# Nanobody design against an anaerobic dehydrogenase

Target (an anaerobic dehydrogenase, possibly a single domain): MAEFTKVSKVLLESNGIYFIECPGCKTLHPLHVGQHHKVRWDFDGNLEKPTFSPSLMVNGGHSSQCHSFIRNGQIQFLSDCHHALAGQTVDLPEVEEL

Starting nanobody: QVQLVESGGGLVQAGGSLRLACIASGRTDIVHSAAWFRQAPGKEREFVAAINLIGGSTYYGESVKGRFTISRDNAKNTVYLQMNRLKPEDTAVYFCAAGPGRYLLSVDEYFYHFWGQGTQVTVSS

Here is the predicted structure of the unmutated complex.
């Protein structure tokens, strides 16, 4: 069942998968916490200021690469991102309900 | 509740063509991206192609670029994979995947929230 719930200002959740709005890519990035996918993150449980570990790499090695840490409700982009926010740390934006 | 159903798989001779379709039903209003992945026996699942269902941009895996074309018919909630000049190495179960992600086309499996059951493509020499 693909029900999406806005569990905080910055997080959507569906079936153990959390979603943030990435201000660099301007899209949702999923973070798998449960066991239904081999790639998963450790989540500190803080819905308002989440931390996920380890880093998030989207499209590694491709032209739209996005590489970040999500810590205490902020997204810290590493310099190897292929978008305008590379190397910057910003607050996670509010997610829209689906 | 998005359901994806693949069709169009089968047995084809090397050099031939097949067209796969992926039909989405349910909450199709939140389906913004789609992709094809494939898995051969004993191998890891591999990215094939992706399409942005809003703007129509596409991205292809290196091994299929120039031979495969992903397309969409948003009115029918259908995504297609046209596979030309098929090789025995293309033999795999092909999976349709989709999700609420906008604009970014991802090669990563975890990006896609909804998955079909797969359709077998077998390319004989």
């Amino acid at each position: 069942m693909a029900e999406f719930t806005k569990v905080s200002k910055v997080l959507l959740e569906s079936n153990g998968i959390y979603f943030i709005e990435c201000p660099g890519c301007k899209t949702l990035h999923p973070l798998h916490v449960g066991q239904h996918h081999k790639v998963r993150w450790d989540f500190d449980g803080n819905l308002e200021k989440p931390t996920f570990s380890p880093s998030l790499m989207v499209n590694g090695g491709h032209s739209s690469q996005c590489h970040s840490f999500i810590r205490n409700g902020q997204i810290q982009f590493l310099s190897d991102c292929h978008h305008a926010l590379a190397g910057q740390t910003v607050d996670l934006p509010e997610v829209e309900e689906l | 509740q998005v359901q994806l159903v693949e069709s169009g798989g089968g047995l084809v001779q090397a050099g031939g063509s097949l067209r796969l379709a992926c039909i989405a039903s349910g909450r199709t209003d939140i389906v913004h991206s789609a992709a094809w992945f494939r898995q051969a026996p004993g191998k890891e699942r591999e990215f094939v192609a992706a399409i942005n269902l809003i703007g129509g941009s596409t991205y292809y895996g290196e091994s299929v670029k120039g031979r495969f074309t992903i397309s969409r018919d948003n009115a029918k909630n259908t995504v297609y994979l046209q596979m030309n000049r098929l090789k025995p190495e293309d033999t795999a179960v092909y999976f349709c995947a989709a999700g609420p992600g906008r604009y970014l086309l991802s090669v990563d499996e975890y990006f896609y929230h909804f998955w079909g059951q797969g359709t077998q493509v077998t390319v004989s020499s």

The site spans target strands carrying Phe19, Glu21, Lys26 to Pro30, His32 and Leu56 to Val58, and loops carrying Phe4, Val39, Trp41, Asn59 and His62. The 125-residue binder reaches it mainly through CDR3. Numbering is sequential along each chain, without an antibody scheme.

All structures and binding changes here come from computation, not experiment. Each round edits the baseline, the best binder so far.

## Round 1: Y110R and F114D

Binder Tyr110 packs against target His32, Val39, Trp41 and Leu56, and hydrogen-bonds to His32 and the Met57 backbone. Binder Phe114 rests on target Ala2 and Phe4.

Our calculations indicate that the pair strongly disfavors complex formation. No reliable pose emerges, and the baseline stands. Charges probably suit these largely nonpolar patches poorly, though either edit could be responsible.

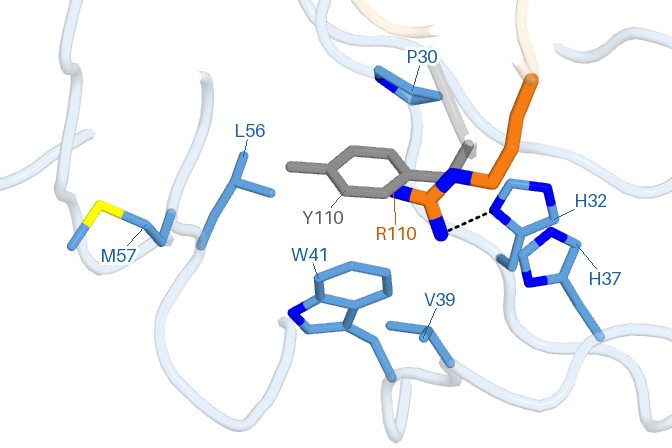
Y110R near target His32, Val39 and Trp41, with the old side chain gray, the new one orange and target residues blue. In every panel, a dashed line is a polar contact in that particular model; the text goes by what most predictions agree on, which may be fewer bonds.

## Round 2: G101Y, Y110M and F111Y

Binder Gly101 grazes target Thr27, Tyr110 occupies the pocket by target Trp41, and Phe111 brushes target Leu28, His29 and Pro30.

Due to these edits, the predicted interaction is severely undermined, and they are dropped. The complex cannot be modelled with confidence. Losing the ring at 110 or crowding the loop at 101 could explain this.

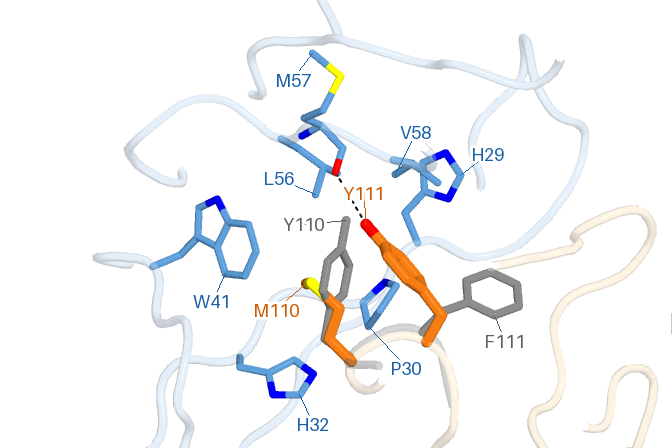
Y110M and F111Y beside target His29, Pro30 and Trp41.

## Round 3: R27F

Binder Arg27, in CDR1, only skims target Leu98.

For the R27F variant, predicted affinity stays about level, so the baseline is retained. Phe27 finds no lasting partner, although binder Val2 gains a backbone hydrogen bond to target Glu3. The position seems too peripheral to matter much.

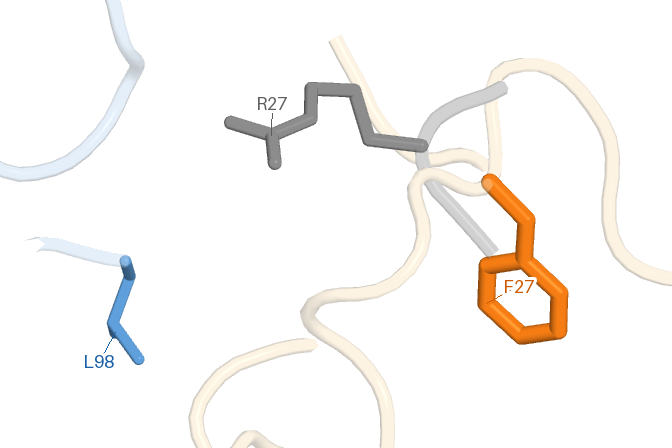
R27F and target Leu98.

## Round 4: Y103G and Y110W

Binder Tyr103 lies against target Lys26, while Tyr110 sits among target His32, Val39, Trp41 and Leu56.

After these edits, the binder is expected to show a large gain in affinity, and it becomes the baseline. Trp110 keeps the backbone bond to target His32 and extends its packing to Pro30 and Val58, giving up the bond to Met57. The Gly103 backbone bonds to target Thr27. Binder Arg102 adds a salt bridge to target Glu96, and Leu104 reaches target Ser64. The larger indole may fill the pocket better and glycine may let the loop settle, but their contributions cannot be separated.

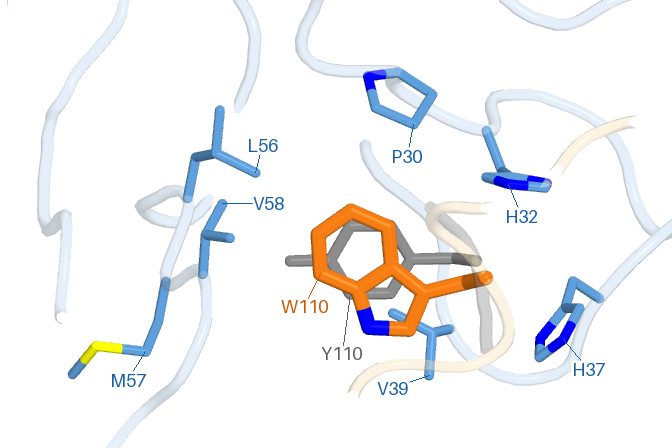
Y110W among target Pro30, His32, Val39, Leu56 and Val58.

## Round 5: V107Y and D108W

Binder Val107 packs on target His62 and bonds through its backbone to target Asn59. Binder Asp108 bonds to the Asn59 backbone.

The computed verdict is much weaker binding, and the baseline stays. No trustworthy pose is found. These particular rings may be hard to fit together without disturbing the hydrogen bonds around target Asn59.

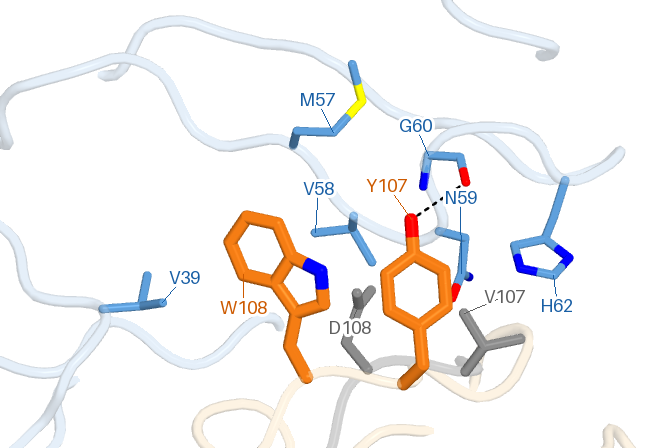
V107Y and D108W near target Asn59, Gly60 and His62.

## Round 6: F111L

Binder Phe111 packs against target Pro30.

Our model suggests that F111L hinders recognition of the target, so it is set aside. Leu111 still touches target Pro30 and adds Val58. Binder Arg102 gains contacts with target Lys26 and Thr27 but loses Glu96, and binder Pro100 leaves target Phe4 and Leu98. A flat ring may support the loop better than a branched chain.

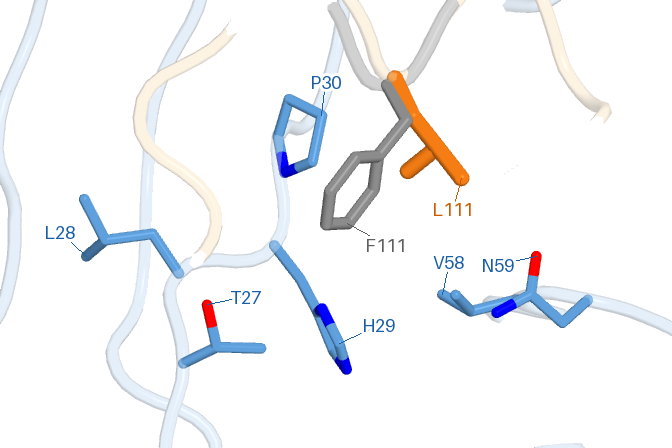
F111L beside target Pro30 and Val58.

## Round 7: P100F and F114V

Binder Pro100 nestles against target Phe4, Leu28 and Leu98, and binder Phe114 also packs on Phe4.

Our calculations indicate that these edits strongly disfavor complex formation, and neither is kept. Phe100 retains only target Phe4, while Val114 merely grazes target Ala2. Binder Gly103 loses its bond to target Thr27. Proline's rigidity and phenylalanine's reach may both be missed.

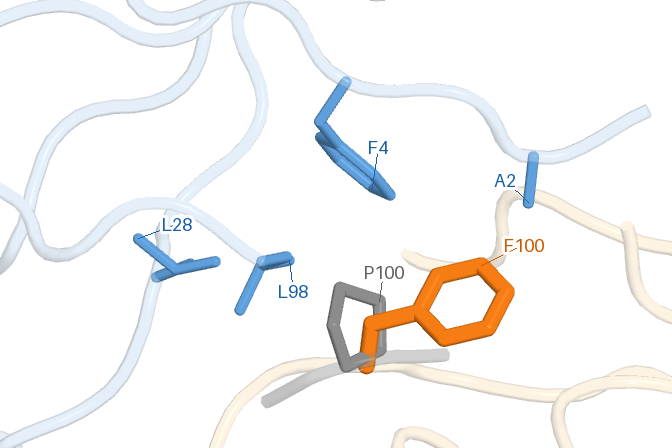
P100F near target Phe4, Leu28 and Leu98.

## Round 8: G103Y, L105I and W110D

The backbones of binder Gly103 and Leu105 bond to target Thr27 and Asn59, respectively. Binder Trp110 fills the pocket by target Trp41.

Due to these edits, the modelled interaction is badly undermined, leaving the baseline in place. No dependable pose results. Aspartate in a nonpolar pocket is the likeliest cause, although the other edits may contribute.

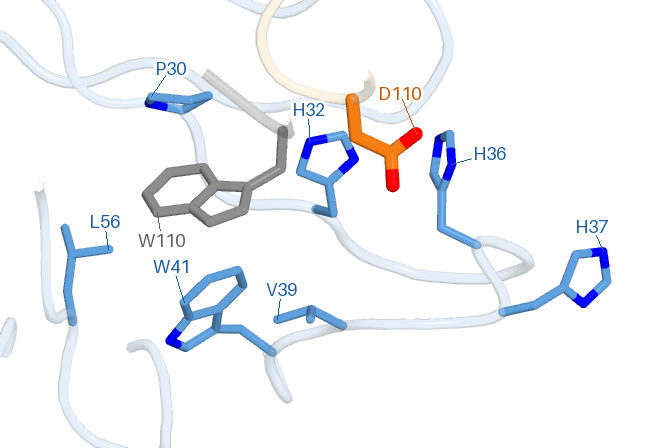
W110D among target Pro30, Val39, Trp41 and Leu56.

## Round 9: R27L, V107F and D108Y

Binder Arg27 brushes target Leu98. Binder Val107 and Asp108 both bond to target Asn59, and Val107 also touches target His62.

For this variant, predicted affinity is roughly level, and the baseline is unchanged. Phe107 keeps the backbone bond and packs on target Asn59 and His62. Tyr108 packs on target Val58 and Asn59 and bonds to the Gly60 backbone, while Leu27 grazes target Glu3. Some aromatic pairs evidently fit here, with new contacts perhaps only replacing what is lost.

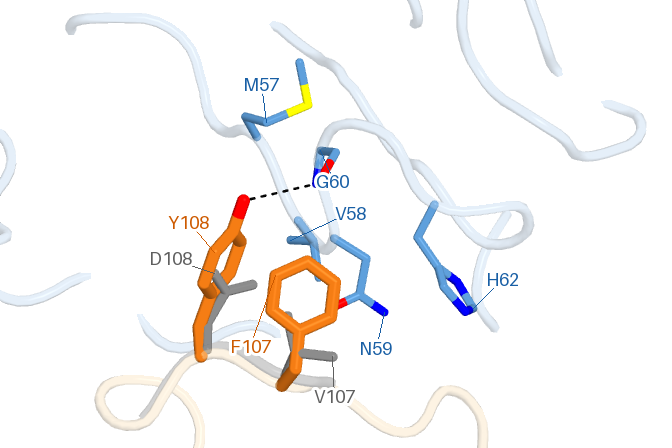
D108Y and V107F along target Val58, Asn59, Gly60 and His62.

## Round 10: G55D, F111Y and H113Y

Binder Gly55, in CDR2, has no stable target contact. Binder Phe111 rests on target Pro30, and His113 on target Phe4 and Phe19.

After these edits, the binder is predicted to gain affinity, and all three enter the baseline. Tyr111 hydrogen-bonds to target His29 and the Leu28 backbone while packing on His29, Pro30 and Val58. Tyr113 adds packing on target Ser14 and Ile17 and bonds to Ser14 and Asn15. Asp55 makes no steady contact. Nearby contacts shift, with binder Arg102 trading target Glu96 for Lys26 and Thr27, and Gly103 releasing Thr27. The tyrosines plausibly help by combining a ring with a hydroxyl, though neither is tested alone.

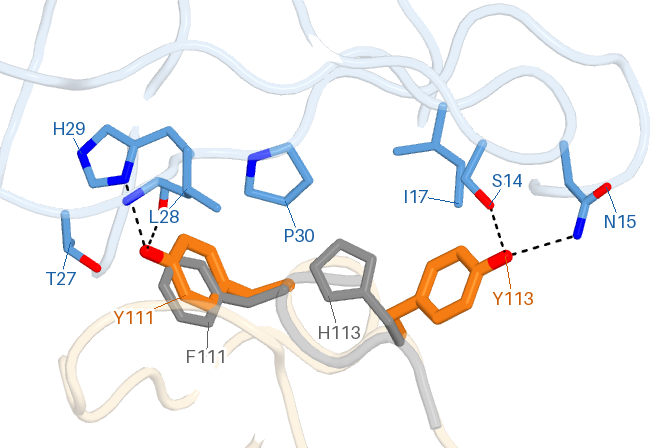
H113Y and F111Y with target Ser14, Asn15, Ile17, Leu28, His29 and Pro30.

## Round 11: W110D

Binder Trp110 packs on target Pro30, His32, Val39, Trp41 and Leu56, with a backbone bond to His32.

The predicted verdict is far weaker binding, so tryptophan stays. No credible pose remains. This edit alone is enough to do that, probably because a short, charged side chain leaves the pocket empty and is costly to bury.

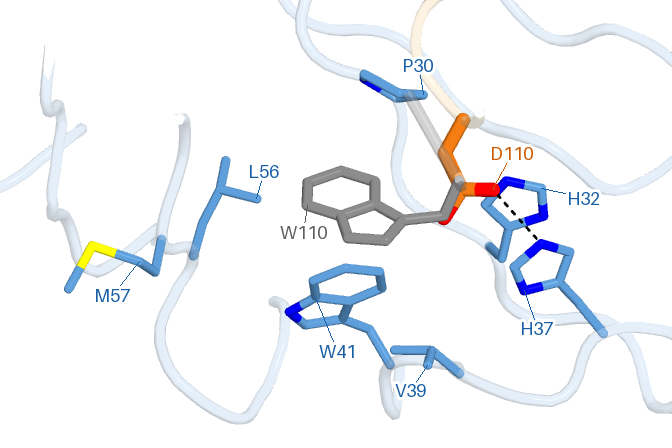
W110D surrounded by target Pro30, His32, Val39, Trp41 and Leu56.

## Round 12: R102F, D108K and Y111D

Binder Arg102 forms a salt bridge with target Glu21 and bonds to Lys26 and Thr27. Binder Asp108 bonds to target Asn59, and Tyr111 to target Leu28 and His29.

Our model suggests that the combination greatly hinders recognition, and it is discarded. The binder adopts a different pose, with Phe102 on target Pro30 and neither Lys108 nor Asp111 holding a contact. Removing several polar anchors at once probably leaves too little to fix the original orientation.

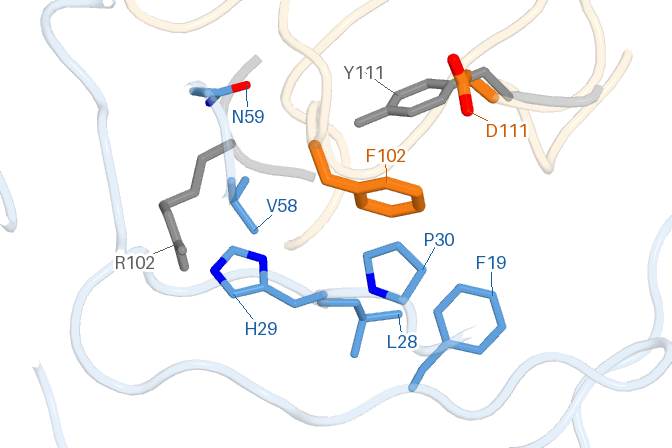
R102F and Y111D near target Phe19, His29 and Pro30, with the old binder laid onto the new pose.

## Round 13: S106D

Binder Ser106 hydrogen-bonds to target Asn59.

Our calculations indicate that S106D strongly disfavors complex formation, so serine remains. Asp106 bonds to the target Asn59 backbone instead. Binder Arg102 loses its bond to target Lys26, Tyr111 its packing on target His29, and Tyr113 its packing on target Phe19. Another negative charge near binder Asp108 and Glu109 may distort the loop.

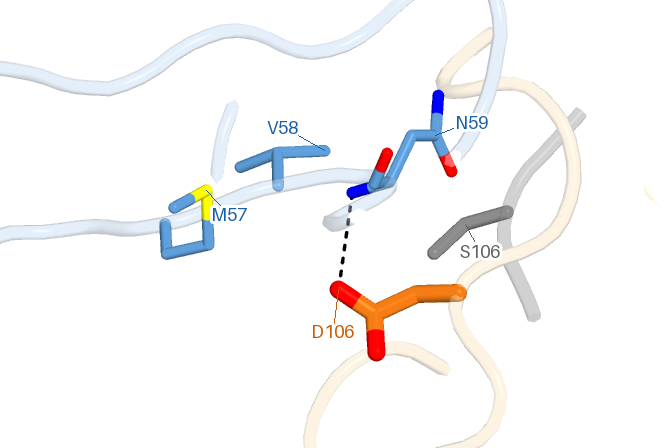
S106D next to target Met57, Val58 and Asn59.

## Round 14: L104A and D108W

Binder Leu104 packs on target Thr27, and Asp108 bonds to the target Asn59 backbone.

Due to this pair, the computed interaction is heavily undermined, and the baseline holds. Ala104 hardly reaches target Thr27, and Trp108 only brushes target Asn59 and Gly60. Alanine seems too short, and tryptophan appears to give up a hydrogen bond without packing in return. D108W also featured in round 5, but always with another edit.

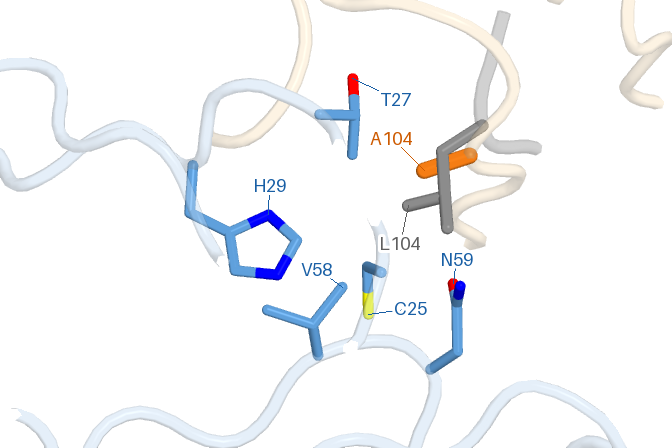
L104A near target Cys25 and Thr27.

## Round 15: D108Q and W110V

Binder Asp108 bonds to the target Asn59 backbone, and Trp110 reaches target Val39, Trp41 and Leu56.

For this variant, predicted affinity falls steeply, and the edits are not kept. Gln108 preserves the hydrogen bond, but Val110 touches only target Pro30 and His32. Binder Pro100 and Arg102 also lose contacts. The underfilled pocket is the likelier cause, suggesting that hydrophobicity without size is insufficient.

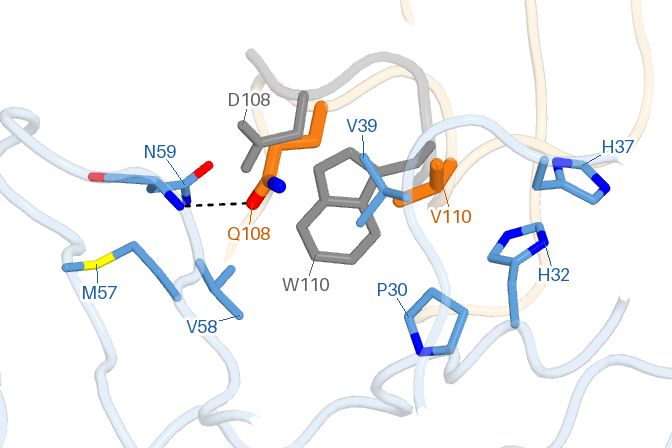
W110V and D108Q with target Pro30, His32, Val39 and Asn59.

## Round 16: W110F and F114M

Binder Trp110 occupies the pocket by target Trp41, and Phe114 packs on target Phe4.

After these edits, the binder is expected to lose affinity, so the baseline continues. Phe110 contacts the same target residues as tryptophan, but Met114 trades target Phe4 for Met1. Binder Pro100 also leaves Phe4, and Tyr113 loses target Ser14. Keeping a ring at 110 may limit the damage, with the loss coming from its smaller size, the loosening around Phe4, or both.

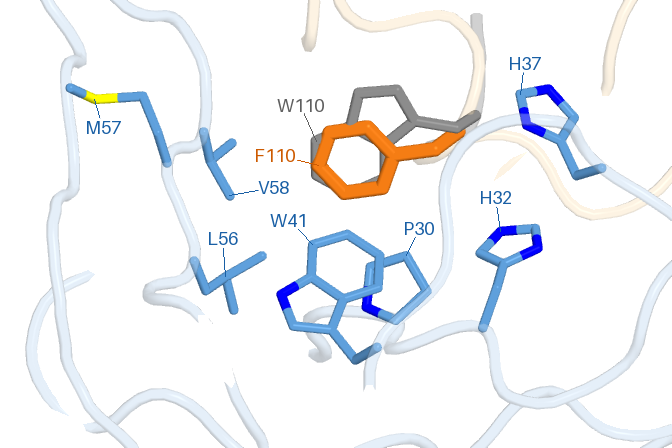
W110F among target Pro30, His32, Trp41 and Leu56.

## Round 17: N52L

Binder Asn52, in CDR2, makes no persistent contact with the target.

The computed verdict is improved binding, and N52L joins the baseline. Leu52 has no steady target contact either. Binder Gly103 regains its backbone bond to target Thr27 as Arg102 stops packing there, and binder Glu109 and Trp110 engage target His37. Direct contact does not explain the gain; leucine may help position CDR3 from within the binder.

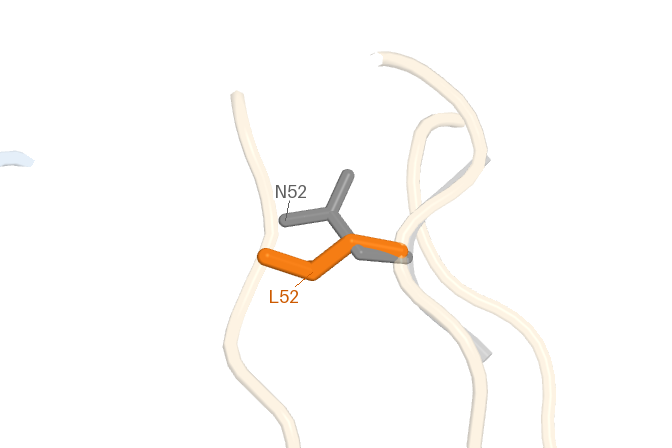
N52L, with no target residue close enough to be drawn.

## Round 18: F114N

Binder Phe114 packs against target Phe4.

Our model suggests that F114N greatly hinders recognition, so phenylalanine is retained. Asn114 only skims target Ala2. Binder Pro100 loses target Phe4, and Arg102 and Gly103 lose bonds to target Lys26 and Thr27, although Leu104 reaches target Val58. The ring probably secures a hydrophobic cluster that steadies the rest of the loop.

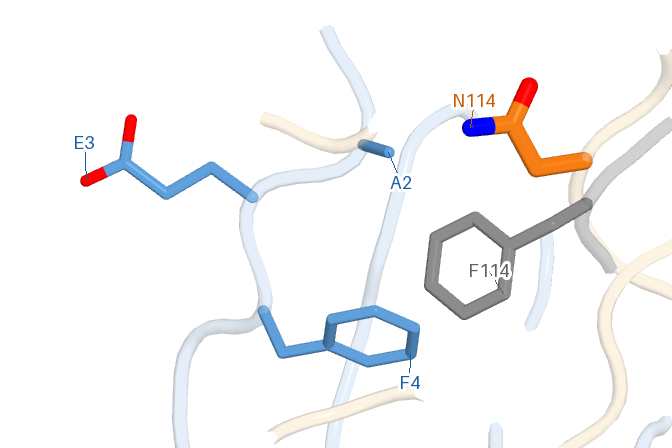
F114N near target Ala2, Glu3 and Phe4.

## The best design

The round 17 design carries N52L, G55D, Y103G, Y110W, F111Y and H113Y. It is predicted to bind far better than the starting nanobody, with a confidently modelled interface.

Final sequence: QVQLVESGGGLVQAGGSLRLACIASGRTDIVHSAAWFRQAPGKEREFVAAILLIDGSTYYGESVKGRFTISRDNAKNTVYLQMNRLKPEDTAVYFCAAGPGRGLLSVDEWYYYFWGQGTQVTVSS

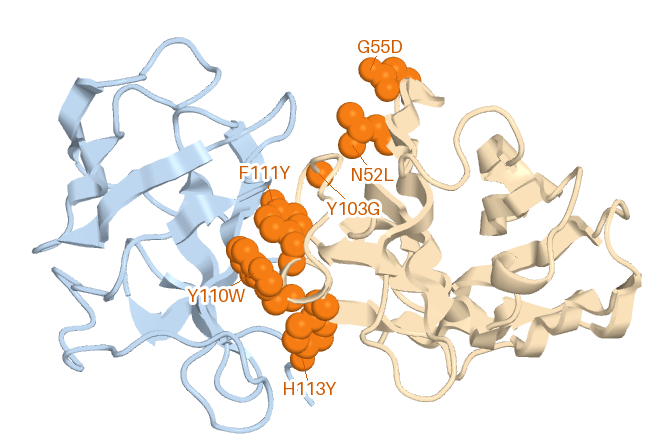
The final complex, with the target pale blue, the binder pale orange and side chains that differ from the start as orange spheres.

## What this target wants

The predictions favor a large aromatic at binder position 110, with tryptophan in the best design, filling the pocket of target Pro30, His32, Val39, Trp41 and Leu56. Around target Phe4 they favor binder Pro100 and Phe114. Tyrosines at binder 111 and 113 suit surfaces offering both packing and hydrogen bonds, at target Leu28 to Pro30 and around Ser14, Asn15 and Phe19.

The favored binder also keeps Arg102 for target Glu21, Gly103 and Leu104 along target Thr27, and a small, neutral Ser106 within the hydrogen-bond network at target Asn59. Leucine at binder 52 appears to help indirectly. Position 27 looks permissive, and 107 and 108 tolerate a phenylalanine and tyrosine pair.

The predictions argue against small or charged residues at binder 110, replacing the ring at 114, leucine at 111 and aspartate at 106. They also disfavor tryptophan at 108 and removing several polar anchors together, though that evidence comes only from combined edits.